# Fitting a nanobody to the strands of a DUF2808 protein

A protein surface made of β-strands sets a binder two chemical problems at once. Exposed backbone groups need hydrogen-bond partners at precise distances and angles, while the side chains, a mix of greasy, aromatic and acidic, each need suitable company once water is pushed aside.

Our target, a DUF2808 domain-containing protein from Cyanophyceae, presents such a surface to a nanobody. Every structure and every effect on binding described here comes from computer prediction, not from measurement.

The target sequence: MPPLLTAILLAGIAAPAHSYELQLKNPEFHYFNAQGSHEVTTNIPLCKGDSYGWLIQLENPPSQLTWREEFRPSGERYEKVTNGIAARWNNSSWSGPSITTVQTVAPDDGWLSYIRPINPNMSPGFYRIDVYVGESVAHFRIELLSCG

The starting nanobody: QVQLVESGGGLVQAGDSLRLSCAASGRTSSIVATAWFRQAPGKEREFVAAIFRHFGRPYYADSVRGRFTISKDNAKNTVNLRMNSLKSEDTAIYYCAANVDPQRGDDQGESSYDYWGQGTQVTVSS

Folding the sequences together gives this model.
């Protein structure tokens, strides 16, 4: 294997001179109720006070990285499935039918995670969450359900 | 398998603070959540607090919310319970417990925890 001369040997240092695809492992999606239970599931009741989010493990992560989440309705219909909630989520913005969240973090023992509170004003239905870490992406397909 | 060892218990006065530590060893990467339970003399063991290993999300029993803080250090495989404003009612043996099943958890229920430490005594005198 020919040696690449440069930042490849310096784990956790500023972005390398050329990009590497980080290996994403063991993606999981979780639902948390306010009373202290959790479930590994992509079926998420829209109950106020509850939360949901994802975990992704990285192989050989840098000491710091930026991830970007795109959260959008599945399919071609974008009527009223979102309602301008981006301003209520930390580091989130609204762009068309998508909610974009960006964070720069130090991975926790090689893990990335993000939890958001339930917004009960979102429409029930199918959604897609794509998490970009450099040139790698993890895909989640979830269903938001009426609370009940 | 997972092994848990509690430390930091002792005798303190009401109003004092105390920090408990739970050190995990073995297959620690399998831990989903770590919890503290306590058992006072003559009472059933009760949930105190829990934290998810990778989410860092804490849960507290109502009786300790605002006074106790659970935290984790995954690099050191430890979970800590900082107990402030201690009351005589907090006197108990405190147990550390670990859940290794990601598919379910009543995280306040004992049945969700597969591995248990031996306990550490906390005594709060007035």
């Amino acid at each position: 294997m020919p040696p690449l001369l440069t930042a490849i040997l310096l784990a956790g240092i500023a972005a390398p001179a050329h990009s590497y695809e980080l290996q994403l492992k063991n993606p999981e999606f979780h639902y948390f109720n306010a009373q202290g239970s959790h479930e590994v599931t992509t079926n998420i009741p829209l109950c106020k006070g509850d939360s949901y989010g994802w975990l992704i493990q990285l192989e050989n992560p840098p000491s710091q990285l930026t991830w970007r989440e795109e959260f959008r309705p599945s399919g071609e219909r974008y009527e009223k499935v979102t309602n301008g909630i981006a301003a209520r989520w930390n580091n989130s913005s609204w762009s068309g039918p998508s909610i974009t969240t960006v964070q720069t973090v130090a991975p926790d023992d090689g893990w990335l995670s993000y939890i958001r509170p339930i917004n009960p004003n979102m429409s029930p239905g199918f959604y897609r969450i794509d998490v970009y870490v450099g040139e790698s992406v993890a895909h989640f397909r979830i269903e938001l359900l009426s609370c009940g | 398998q997972v092994q848990l060892v509690e430390s930091g218990g002792g005798l303190v006065q009401a109003g004092d603070s105390l920090r408990l530590s739970c050190a995990a060893s073995g297959r620690t990467s399998s831990i989903v959540a770590t919890a503290w339970f306590r058992q006072a003399p003559g009472k059933e063991r009760e949930f105190v607090a829990a934290i998810f290993r990778h989410f860092g999300r804490p849960y507290y029993a109502d009786s300790v919310r605002g006074r106790f803080t659970i935290s984790k250090d995954n690099a050191k495989n430890t979970v800590n319970l900082r107990m402030n404003s201690l009351k005589s009612e907090d006197t108990a043996i405190y147990y550390c417990a670990a859940n290794v099943d990601p598919q379910r958890g009543d995280d306040q229920g004992e049945s969700s925890y597969d591995y248990w430490g031996q306990g550490t005594q906390v005594t709060v005198s007035s």

Residues are numbered sequentially along each chain, not by an antibody scheme. The nanobody's CDR2 loop lies against target residues including Phe32, Leu55 and Trp111, while CDR3 runs beside target Gln35 to His38. Each round mutates the best design so far, called the reference. Mutations are always in the nanobody.

## Round 1: His54Leu/Asp107Val

His54 in CDR2 rests on target Leu55 and Trp111. Asp107 in CDR3 pairs its backbone with target Gly36 and hydrogen-bonds to His38. What happens when both become hydrophobic?

The variant is predicted to bind better and becomes the reference. Leu54 keeps the same neighbors and the backbone bond to target Ser113, while Val107 holds Gly36 but releases His38. Leucine plausibly suits its greasy surroundings, though either mutation could be responsible.

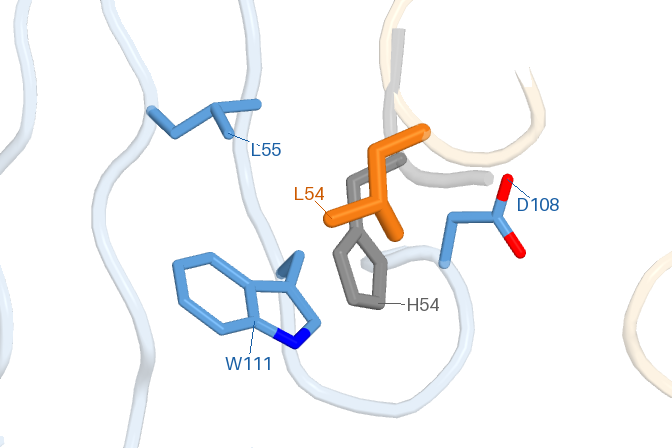
His54Leu, with the old side chain in gray, the new one in orange, and target Leu55, Asp108 and Trp111 in blue. Throughout, dashed lines are the polar contacts of just the one model drawn; the text counts only contacts that most of the models share.

## Round 2: Phe55Val

Phe55 in CDR2 nestles among target His30, Phe32, Gly53, Trp54, Leu55, Ser113 and Ile115. Can a smaller hydrophobic residue do the same job?

The predicted effect is strongly negative, and no reliable bound arrangement emerges. Valine is probably too short to fill the space the ring occupied.

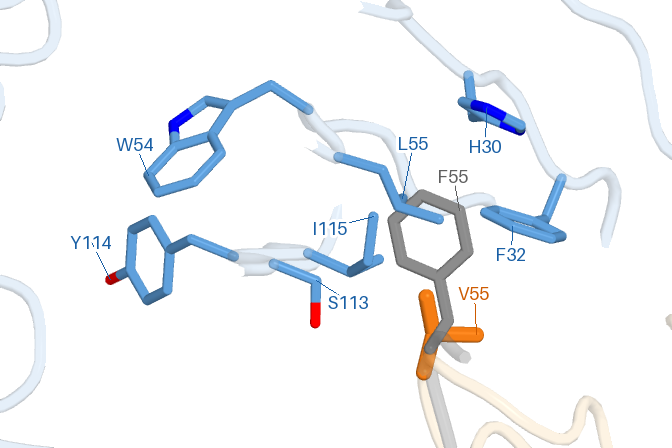
Phe55Val among target residues including His30, Phe32, Leu55 and Ile115.

## Round 3: Val107His

Val107 lies against target Gly36, their backbones hydrogen-bonded. How does a polar ring fare here?

Histidine is predicted to be very damaging. The nanobody's placement becomes uncertain, leaving no contacts to interpret. Since aspartate and valine both fit, the ring may simply be too bulky.

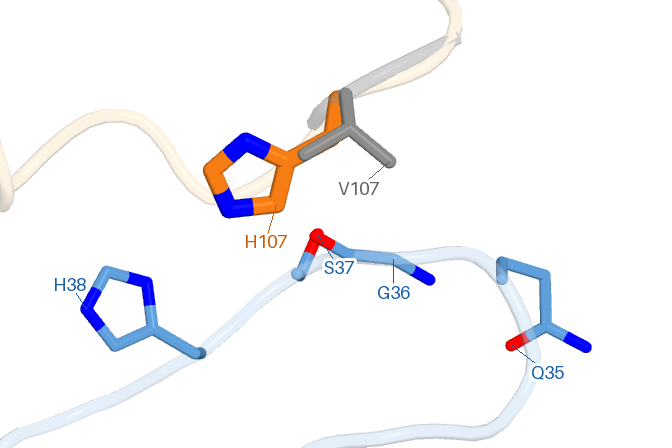
Val107His, overlaid on the reference pose beside target Gln35, Gly36, Ser37 and His38.

## Round 4: Phe55Asn

The neighbors of Phe55 include the target's polar His30 and Ser113. Would an amide suit them?

This variant is predicted to bind far worse and finds no convincing position on the target. Asparagine likely gives up broad nonpolar contact while bringing a group that is costly to take out of water.

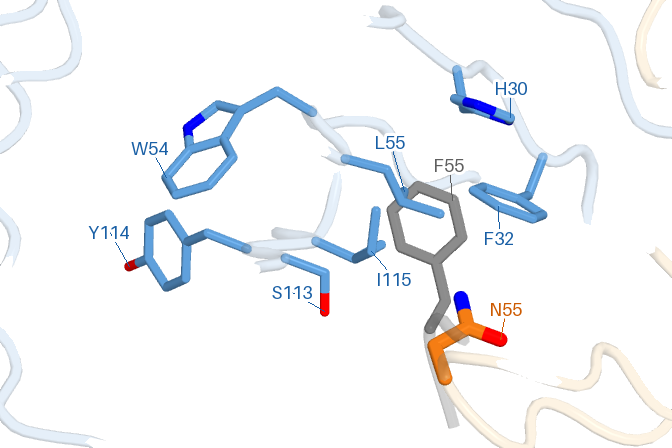
Phe55Asn, with target His30, Phe32, Leu55 and Ser113 among its surroundings.

## Round 5: Phe52Tyr/Gly105Leu

Phe52 in CDR2 leans on target Phe32 and His38, and in the reference, Gly105 in CDR3 shares a backbone hydrogen bond with target Ser37. What comes of enlarging both?

Predicted binding is about the same, so the reference stays. Tyr52 keeps the ring's contacts, whereas Leu105 only grazes target Gly36 to His38 and lacks the backbone bond. Both seem tolerated, though opposite effects could be canceling.

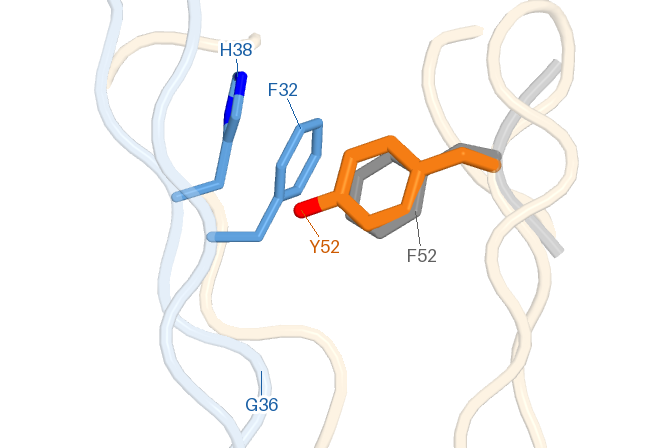
Phe52Tyr next to target Phe32, Gly36 and His38.

## Round 6: Phe52Ile/Phe55Val

The rings of Phe52 and Phe55 both touch the target's Phe32. Could branched aliphatic side chains stand in for them?

The pair is predicted to be severely damaging, with no trustworthy complex to inspect. Phe55Val had that effect alone, so we learn little about Ile52.

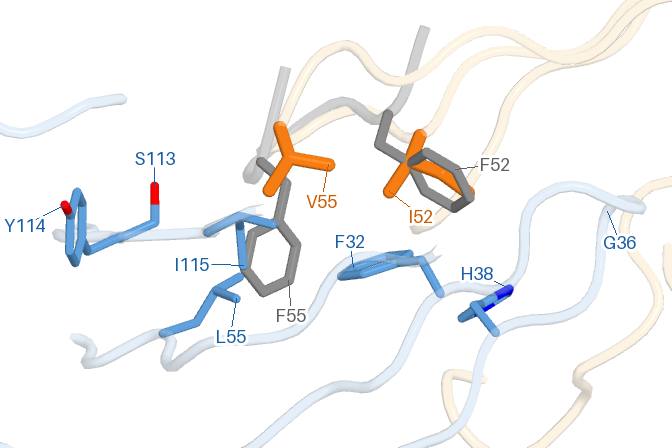
Phe52Ile/Phe55Val near target residues including Phe32, His38, Leu55 and Ile115.

## Round 7: Phe55Lys

Phe55 reaches target Leu55 and Ile115. Can lysine's long, flexible chain cover that ground?

Binding is predicted to be much worse, and the nanobody cannot be placed with confidence. Lysine has length but no flat face, and it probably brings an unpaired charge into a largely nonpolar hollow.

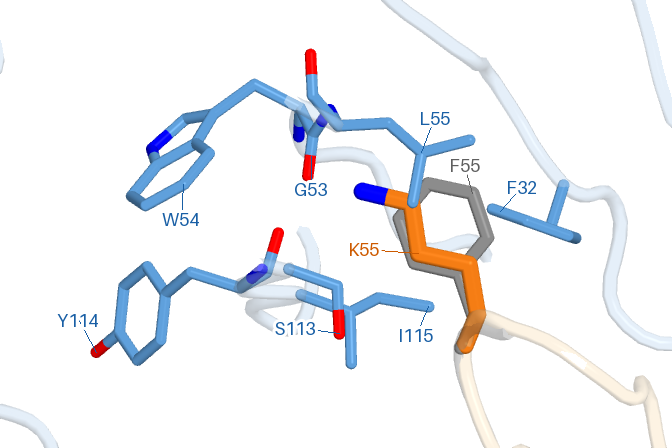
Phe55Lys, overlaid on the reference pose near target Phe32, Leu55, Ser113 and Ile115.

## Round 8: Phe55Tyr/Tyr59Arg

Phe55 sits between target residues such as Phe32 and Leu55. Further along CDR2, Tyr59 hydrogen-bonds to the backbone of target Asn33 and covers Ala34 to Gly36. What if one gains a hydroxyl and the other a charge?

The predicted effect is sharply negative, without a dependable binding geometry. The hydroxyl may not fit, or arginine may fail to replace the Tyr59 ring. This round cannot separate the two.

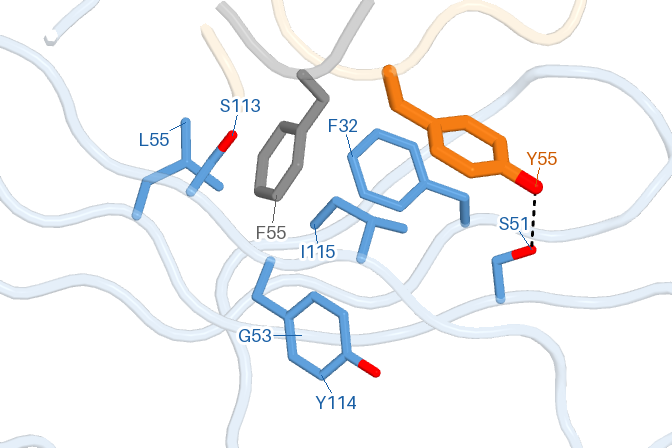
Phe55Tyr amid target residues including Phe32, Ser51, Gly53 and Ile115.

## Round 9: Arg57Trp/Gly105Asn

Arg57 in CDR2 lies across target Phe32 and Ile115 and hydrogen-bonds to Ser51, while Gly105 pairs with the backbone of target Ser37. How do tryptophan and asparagine compare?

Together they are predicted to bind far worse, and the complex is too uncertain to read. A rigid indole may be unable to mimic arginine's slender chain and polar tip, but Asn105 could also contribute.

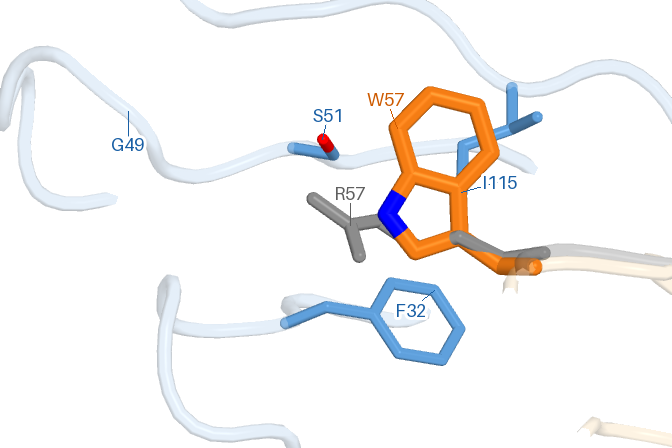
Arg57Trp beside target Phe32, Gly49, Ser51 and Ile115.

## Round 10: Pro102Arg

Pro102 in CDR3 only brushes target His38. What does a long, positively charged side chain do here?

It is predicted to be highly advantageous, and this design takes over as the reference. Arg102 forms a salt bridge with target Glu28. Nearby, Gln103 gains a backbone pairing with target Val40, and the Gly105 backbone gains a hydrogen bond to target His38. Charge pairing is a likely cause, and removing proline may also let the loop settle along the strand.

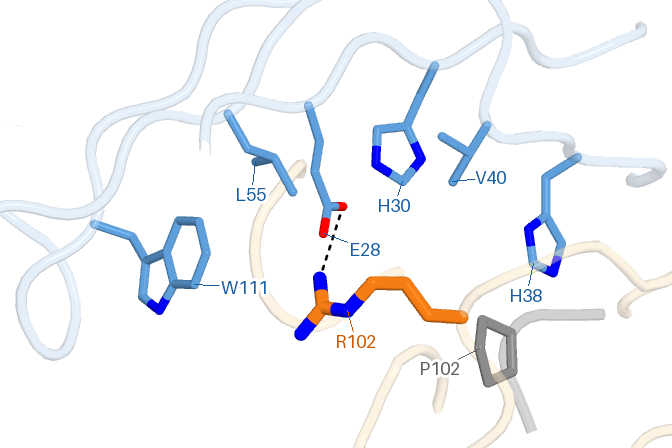
Pro102Arg with target residues including Glu28, His30, His38 and Val40.

## Round 11: Leu54Tyr/Gly105Asp

Leu54 contacts target Leu55 and Trp111, and Gly105 now pairs its backbone with target His38. What follows from an aromatic ring at the first position and an acid at the second?

The design is predicted to bind much worse. Tyr54 keeps leucine's partners, and Asp105 bonds through its backbone to target Ser37 and His38. However, Phe55 loses target Tyr114 and Ile115, and Arg57 loses a hydrogen bond to the backbone of target Gly49. One or both mutations may nudge CDR2 out of its seat.

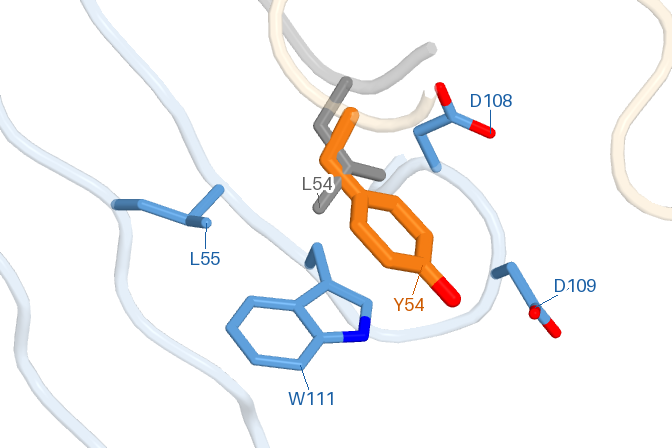
Leu54Tyr facing target Leu55, Asp108, Asp109 and Trp111.

## Round 12: Gln108Leu

Gln108 in CDR3 hydrogen-bonds to the backbone of target Gln35. Does it matter if this side chain turns nonpolar?

Leucine is predicted to be tolerated, with no real gain, and is not carried forward. It rests against Gln35 without the hydrogen bond, while nanobody Tyr59 loses touch with that residue. The exchange appears roughly even.

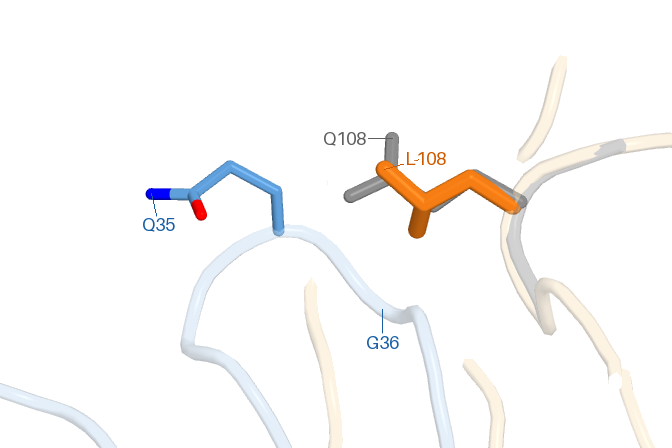
Gln108Leu alongside target Gln35 and Gly36.

## Round 13: Leu54Pro/Asn99Lys

Leu54 spans target Leu55 and Trp111, whereas Asn99 in CDR3 scarcely reaches target His38. How does the interface respond to proline and lysine?

The combination is predicted to be very damaging. Lys99 now meets His38 and Arg102 reaches Trp111, but Pro54 loses Trp111. Phe55 also slips off target Leu55, and Arg57 leaves target Phe32 and Gly49. Proline may distort CDR2, although its effect is not isolated from that of lysine.

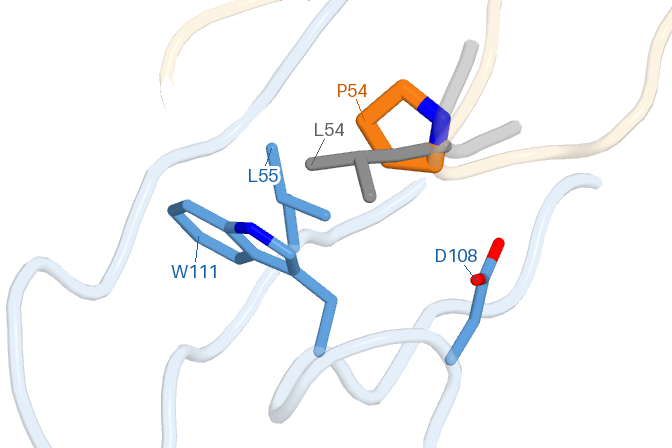
Leu54Pro near target Leu55, Asp108 and Trp111.

## Round 14: Asp106Asn/Gln108Arg

Asp106 in CDR3 skims target Gln35 to His38, and Gln108 bonds to the backbone of target Gln35. What is the effect of removing a negative charge and adding a positive one?

The predicted effect is positive, and both mutations join the reference. Asn106 settles against target Gly36 and Ser37. Arg108 keeps the hydrogen bond to Gln35 and also lies against it, while Arg102 loses some contact with target Glu28 but retains the salt bridge. A closer fit or a better charge match with this acidic site could explain the gain, and neither mutation can claim it alone.

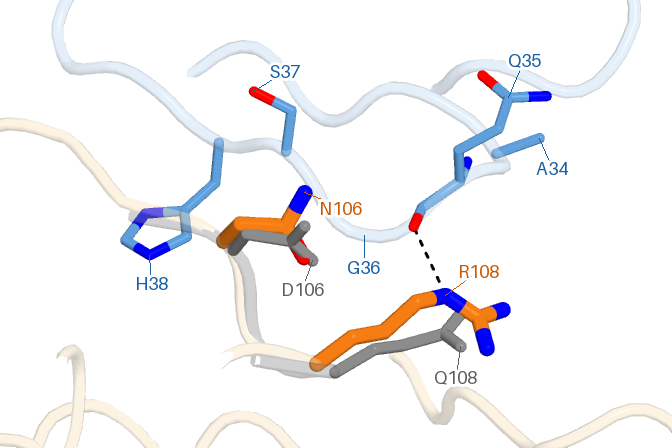
Asp106Asn/Gln108Arg along target Ala34 to His38.

## Round 15: Val32Phe

The nanobody's Val32, in CDR1, makes no consistent contact with the target. What does an aromatic ring change?

The variant is predicted to bind better and becomes the reference. The new ring reaches target His30 and His38, probably filling space that valine left open. Elsewhere, Arg53 gains a salt bridge with target Asp108 and Gln103 rests against target Val40, while Arg57 loses contact with the target's own Phe32.

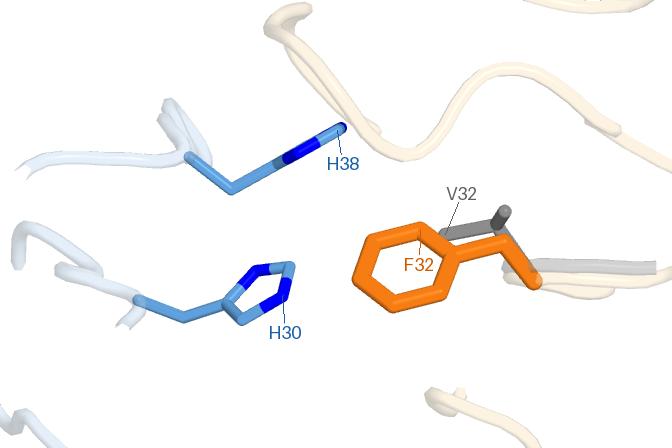
Val32Phe beside target His30 and His38.

## The mutations carried forward

The best design overall carries Val32Phe/His54Leu/Pro102Arg/Asp106Asn/Asp107Val/Gln108Arg. It is predicted to bind far better than the starting nanobody, with a confidently modeled interface.

Its sequence: QVQLVESGGGLVQAGDSLRLSCAASGRTSSIFATAWFRQAPGKEREFVAAIFRLFGRPYYADSVRGRFTISKDNAKNTVNLRMNSLKSEDTAIYYCAANVDRQRGNVRGESSYDYWGQGTQVTVSS

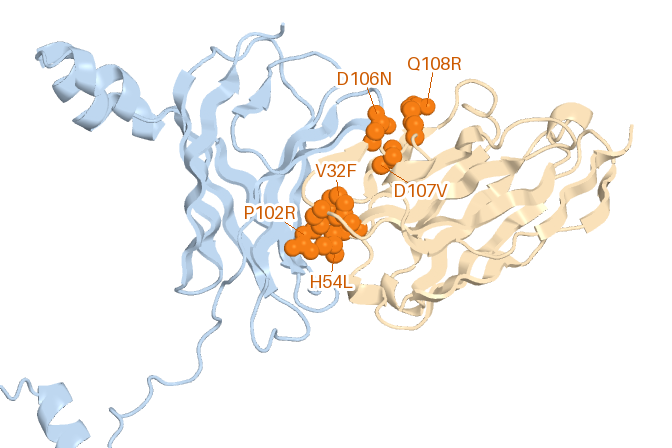
The whole final complex, with the target in pale blue, the nanobody in pale orange, and side chains that differ from the start as orange spheres.

## What this target wants from a binder

In CDR2, the predictions favor phenylalanine at position 55, seated among target His30, Phe32, Leu55 and Ile115. Around it they favor leucine at 54 against target Trp111 and accept phenylalanine or tyrosine at 52. Arg57 and Tyr59 supply both surface contact and hydrogen bonds, though neither is tested alone. In CDR1, an aromatic ring at 32 is favored against the target's histidines.

In CDR3, the predictions favor arginine at 102 opposite target Glu28, a backbone that pairs with target Gly36, His38 and Val40, and a compact residue at 107. Neutral Asn106 and positive Arg108 are favored together.

They argue most directly against small, polar or charged replacements for Phe55 and against histidine at 107. Tyrosine or proline at 54, tyrosine at 55, tryptophan at 57 and arginine at 59 also look risky, but that evidence comes only from paired mutations.